Designing a minibinder against a Dysgonomonas DUF3836 protein

A phenylalanine stood in a loop beside two aspartates, at one end of a tyrosine-rich site on the target, a DUF3836 domain-containing protein from an unclassified Dysgonomonas. The binder was a 69-residue helical miniprotein. All structures and binding outcomes here were computed, and none was measured.

Target sequence: MKTYILTALIIAFLSVFSAQASNKGEIIYTNIEKTENGTIKEYILYNTITSQAIKKTTYSYDSDNNILSKIEYDWSSLYGWVNNQKHEYEYNDGLIIYVTHTRWDEKKNKWATRSEQMAYNYNTDGDFISTQKTNINNELITLR

Starting binder: MSEKRKKVLKELEEIIKKFPDDDIVGLNMAKRKKRKYAKEGDDDSKEIADIWKEAINELFRAMGIEDDQ

Backbone model:
Amino acid sequence: MKTYILTALIIAFLSVFSAQASNKGEIIYTNIEKTENGTIKEYILYNTITSQAIKKTTYSYDSDNNILSKIEYDWSSLYGWVNNQKHEYEYNDGLIIYVTHTRWDEKKNKWATRSEQMAYNYNTDGDFISTQKTNINNELITLR
Amino acid sequence: MSEKRKKVLKELEEIIKKFPDDDIVGLNMAKRKKRKYAKEGDDDSKEIADIWKEAINELFRAMGIEDDQ
């Protein structure tokens, strides 16, 4: 009784993207790698009709099981896995304070130097107050 | 469904509505709720924290990412 009612409501909320992923000749394979610095979990979406990979998502965890990053890849039959985007998470006392979103720059074959950062603010009781979004330039302007 | 479970479900729905852009953010906000109830120390709050633990695990499963513990 406890879990299936909660599960039904969670599934109803999430069913739009879950139903599309699972019911159209697609399957998800998982791989977990534990390292001395943390865990990497890998989720690969395959098209079972074409026998081709579609996309991959990797999650990096620290030793406290906080998710540090989510990196998304697309499959290319010419190039293999191609970076698409990443999200990086920073925490204070277990609360997310920054999420930094960076897209892959295919033309330059590197992560874009500009990122979008969302800051999350909390009161002293740990209650959420507000967010603010900024654009970040990760390039150093050292010489002109 | 118990009143405590209705409370958790309502609060979870509020989190999902408030933080729709990033599932990891939503999960972190849910973990914050669990921690706050766990720190209250009374039996009702401990039960609510346990229900939050169940909800977080199911949300991980629905998103296709498994909880390590």

The binder's second helix lay across the target's strands, with I24 against target I67 and Y89, and N28 hydrogen-bonded to the backbone of target G94 and I96. Binder K18, F19 and M29 met that phenylalanine, target F128. A script chose the mutations, all in the binder, and applied each set to the best design so far, the working design.

The first design combined V25F and K31H. V25 had rested against target Y120, while K31 only grazed target N65. The variant was predicted to perform far worse than the starting binder and was discarded. It could not be placed reliably, so its contacts were unknown, though phenylalanine may have been too bulky at 25.

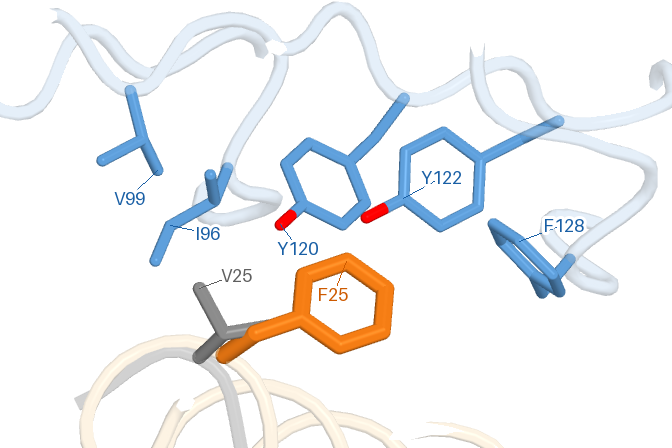
V25F overlaid on the earlier pose near target I96, V99 and Y120, with the old side chain gray, the new one orange and target residues blue. Each close-up shows one of several predicted models, with close polar atoms joined by dashes; the text follows the consensus of the predictions, so the two can differ.

Next came L12F and F19L. L12 had no lasting contact, whereas F19 lay against target Y120 and F128. The predicted effect on binding was unfavorable, and the pair was dropped. The binder moved, F12 reached target L6 and I10, and L19 merely brushed target F128. Leucine perhaps filled that aromatic corner less well.

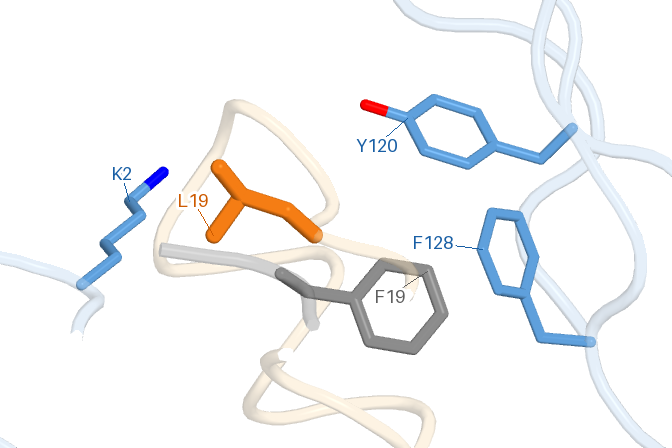
F19L beside target Y120 and F128.

L9V, I24V and R32H followed. Binder L9 had skimmed target L9, I24 lay on target I67 and Y89, and R32 touched target L95, bonded to the G126 backbone and paired with D127. Predicted binding strength grew, and this became the working design. V9 settled against target L9, V24 added target Y59, and H32 gave up only the salt bridge. Smaller side chains may have allowed better seating, as binder D23 now reached target F17 and Y59.

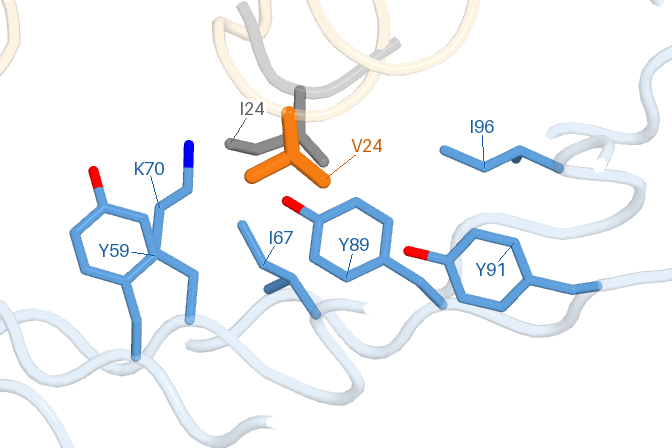
I24V among target Y59, I67 and Y89.

The next design carried I16V, H32K and A62L. I16 had touched target F13 and V16, H32 target L95 and the G126 backbone, and A62 target L14. It was modelled as a looser binder than the working design and set aside. K32 restored the salt bridge to target D127, but positions 16 and 62 changed partners as the binder moved. That charge pair evidently could not offset the rearrangement.

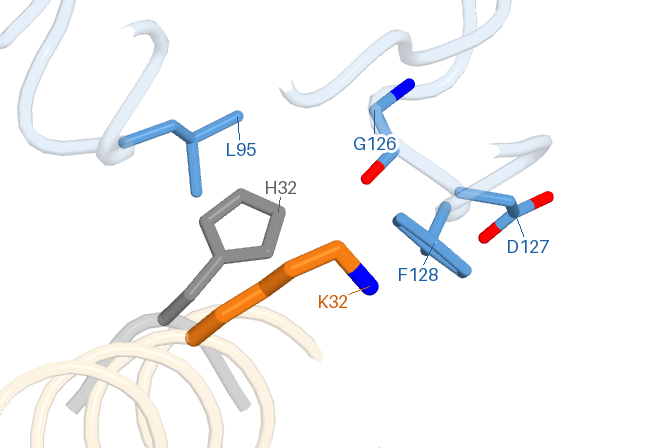
H32K near target L95, G126 and D127.

V24T was paired with E66D. V24 had sat among target Y59, I67 and Y89, and the E66 backbone bonded to target K41. The outcome was a predicted loss of binding, so neither was kept. T24 hydrogen-bonded to target Y89 but left Y59, and the D66 backbone bond went to target Y43. A hydroxyl may have suited this largely nonpolar spot less than a methyl.

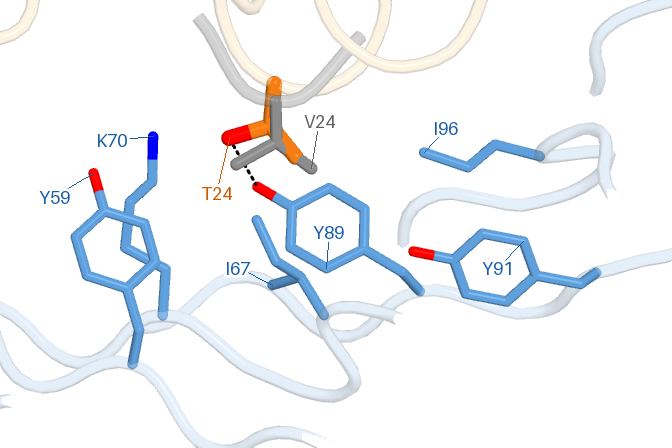
V24T beside target Y59, I67 and Y89.

L12F returned with I65T. L12 now touched target L9, and I65 lay against target Y43 and Y59, with a backbone bond to Y43. The variant was predicted to perform on par with the working design, which stayed. F12 found target F13, while T65 touched target K41 and bonded to Y43, perhaps compensating for leaving Y59.

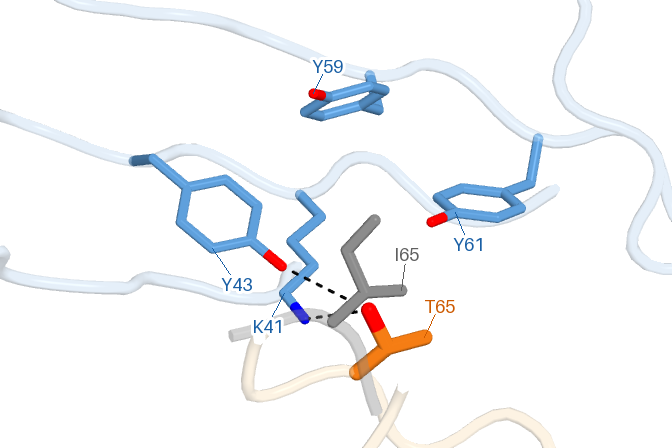
I65T near target K41, Y43 and Y59.

E13Q and V25T changed one residue without a regular partner and one resting on target Y120. Their computed effect was unfavorable, and both were dropped. Q13 stayed out of contact and T25 remained on target Y120, but binder M29 lost that ring. Since threonine and valine are similar in shape, polarity at 25 was a plausible cause.

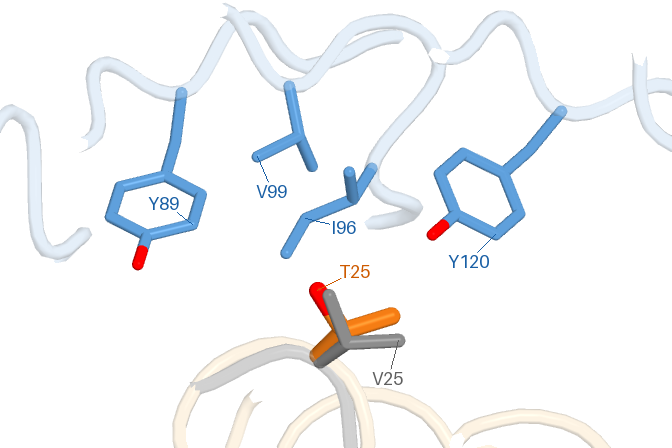
V25T beside target I96, V99 and Y120.

F19I, H32F and L59K came together. F19 had met target Y120 and F128, H32 target L95 and the G126 backbone, and L59 target I10 and F13. Predicted binding shrank sharply, and the set was rejected. I19 and K59 lost their partners, and F32 could touch target L95 and G126 but offered no side-chain hydrogen bond. Any of these losses could have contributed.

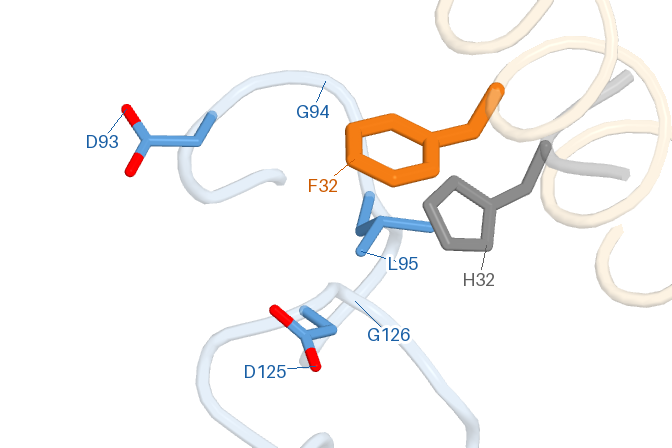
H32F near target L95 and G126.

H32F was then tried with R35L. The original residues had bonded to the target backbone at G126 and G94, respectively. This was modelled as a looser binder and was not kept. F32 again made only packing contacts, and L35 had no partner. The backbone of these target loops probably favored hydrogen-bond donors.

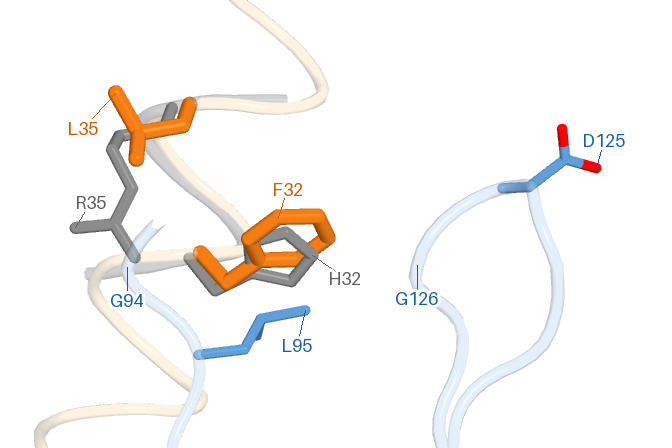
H32F and R35L near target G94, L95 and G126.

Another design joined V24T, R35F and E54R. V24 had touched target Y59, I67 and Y89, R35 the target G94 backbone, and E54 target L6. The outcome was a large predicted loss, leaving the working design in place. T24 again left target Y59, now without bonding to Y89, and F35 and R54 lost contact. The costs may have added up.

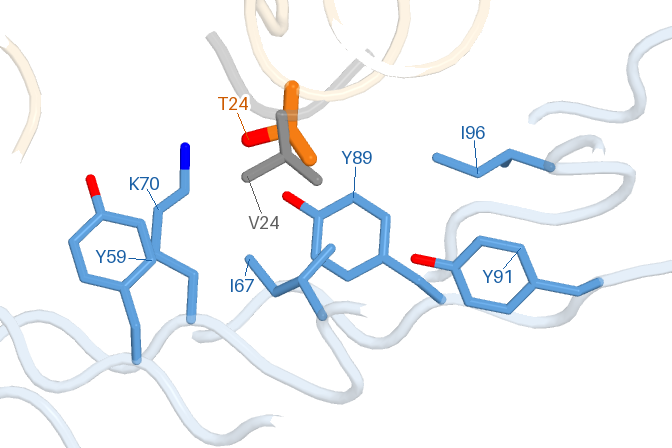
V24T among target Y59, I67 and Y89.

L12V and L59Q altered leucines that had touched target L9 and target I10 and F13, respectively. The variant was predicted to perform worse than the working design and was discarded. Neither replacement held a contact in the repositioned binder, suggesting a cost to losing nonpolar packing against the target's N-terminal helix.

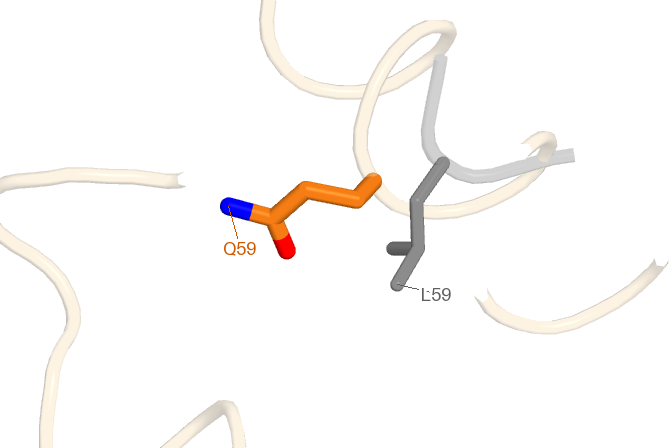
L59Q with the old binder overlaid on the new pose and no target residue close enough to draw.

F19W and A55W put tryptophans where the binder had met target Y120 and F128 and target L6, respectively. The predicted effect was unfavorable, and neither was retained. W19 moved to target F13 and W55 to target I10. The larger rings may have pushed the binder into a poorer fit.

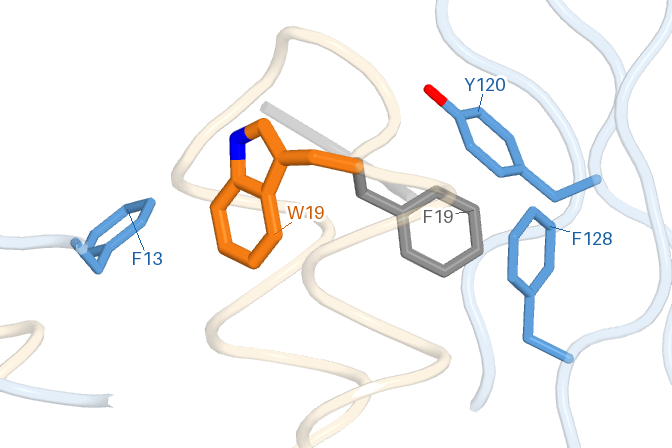
F19W with target F13, Y120 and F128.

Next were L12I, V25I and K36Q. L12 had touched target L9 and V25 target Y120, while K36 bonded to the target D125 backbone and paired with D127. Predicted binding strength persisted, and the working design stayed. I12 grazed target L6, I25 added target I96 and V99, and Q36 held both partners through hydrogen bonds. Position 25 apparently had room for another carbon, and 36 did not seem to need a charge.

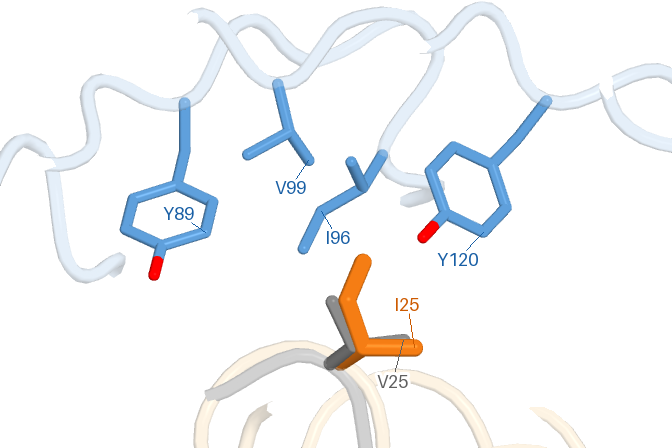
I25, from V25I, beside target I96, V99 and Y120.

D43P and F60K changed two third-helix residues with no lasting target contact. The result was modelled as a tighter binder and became the working design. Neither new residue engaged the target, but the binder resettled, bringing V24 against target K70 and losing contacts with target I5, L9 and F13. The contacts did not explain the gain, which may have arisen within the binder's own fold.

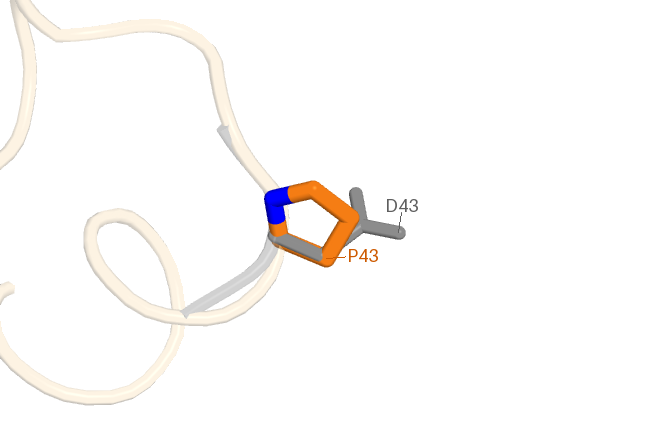
D43P with the old binder overlaid on the new pose and no target residue close enough to draw.

K7I, K17E and E58A also changed residues then without regular partners. The outcome was no real change in predicted binding, and they were not adopted. I7 and E17 stayed out of contact, while binder A58 and A55 reached target F13. Those small additions apparently counted for little.

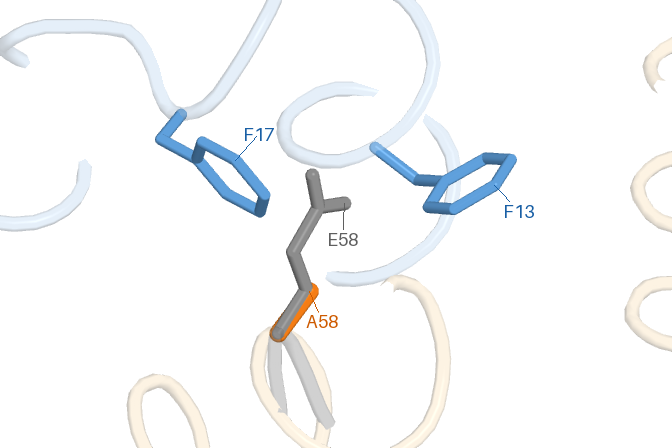
E58A near target F13 and F17, with the old binder overlaid on the new pose.

M29V came with I65N. M29 had rested on target Y122, and I65 on target Y43 and Y59. The variant was predicted to perform far worse than the working design and was rejected. V29 hardly reached target Y122, and N65 bonded to target Y43 but left Y59. Since the I65T design had lost Y59 without harm, suspicion fell on the shortened residue 29, though asparagine could have shared the blame.

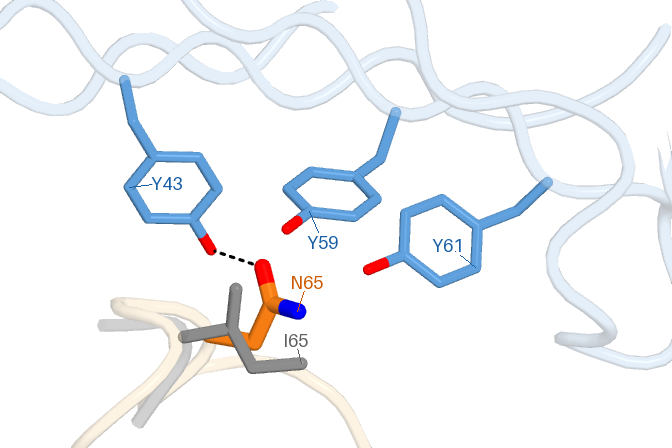
I65N near target Y43, Y59 and Y61, with the old binder overlaid on the new pose.

I16L, K18R and P20K all lay in the first helix, where K18 touched target F128 and the other two had no lasting partner. Their predicted effect was favorable, making this the working design. L16 met target F13, R18 kept target F128, and K20 stayed free. Binder E14 gained target F128 and V25 gained target I96, while F19 left target Y120 and F128. The new packing may have outweighed that loss and the approach of binder E11 to the like-charged target D127.

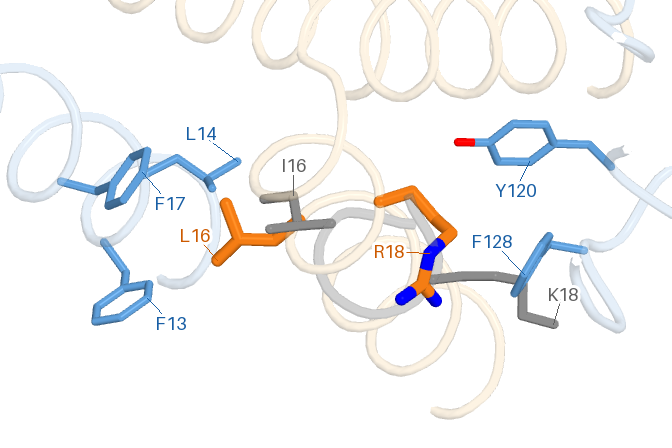
I16L and K18R near target F13, F17 and F128, with the old binder overlaid on the new pose.

D22S, K33R and I51V followed. D22 had touched and bonded to target Y89, K33 paired with target D127, and I51 grazed target T3. Predicted binding held steady, and the working design stayed. S22 only brushed target Y89 and Y120, and V51 lost contact. R33 kept the salt bridge and added a bond to the target D125 backbone, possibly balancing those losses.

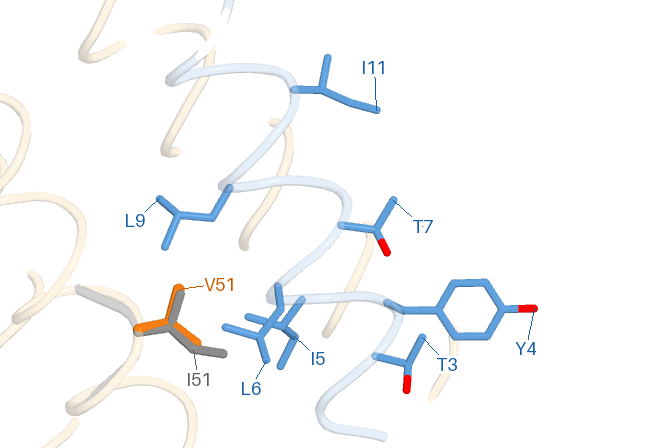
I51V near target T3, Y4 and I5.

L16H, K33E and R35E replaced residues that had engaged target F13, D127 and the G94 backbone, respectively. The variant was modelled as a much looser binder and was discarded. H16 still touched target F13 and bonded to its backbone, but neither glutamate found a partner. E33 was probably repelled by the acidic loop, and E35 could not donate the bond arginine had supplied.

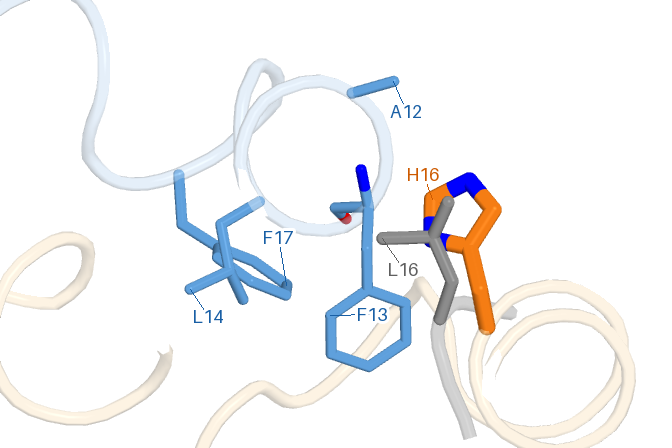
L16H beside target F13, L14 and F17.

The best design overall was the one that added I16L, K18R and P20K to L9V, I24V, R32H, D43P and F60K. Its interface was confidently modelled, and it was predicted to bind far better than the starting binder.

Final binder: MSEKRKKVVKELEEILKRFKDDDVVGLNMAKHKKRKYAKEGDPDSKEIADIWKEAINELKRAMGIEDDQ

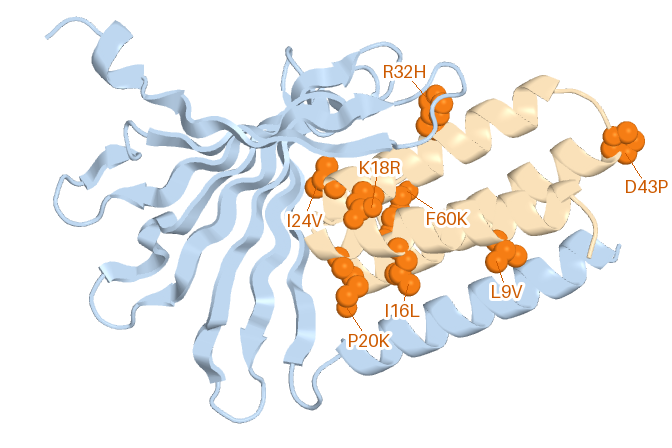
The final complex, with the target pale blue, the binder pale orange and side chains that differ from the start as orange spheres.

Although mutations always came in groups, the predictions favored a recognizable pattern. The binder's second helix carried the interface, with a compact nonpolar residue at 24 against target I67 and Y89, valine or isoleucine at 25 against target I96 and Y120, and methionine at 29 reaching target Y122 and F128. Binder N28 and R35 bonded to the target backbone around G94, histidine at 32 lay on target L95, and lysine or arginine at 33 answered target D127. At the edges, binder L16 and F19 met target F13 and F17, R18 met target F128, and I65 lay on target Y43 and Y59.

The predictions disfavored designs with threonine at binder positions 24 or 25, phenylalanine at 25 or 32, valine at 29, a polar residue at 59, replacements for F19 or R35, or acidic residues at 33 and 35. On the whole, they favored closely fitted nonpolar side chains over the target's strands, with hydrogen-bond donors and positive charge facing its loops.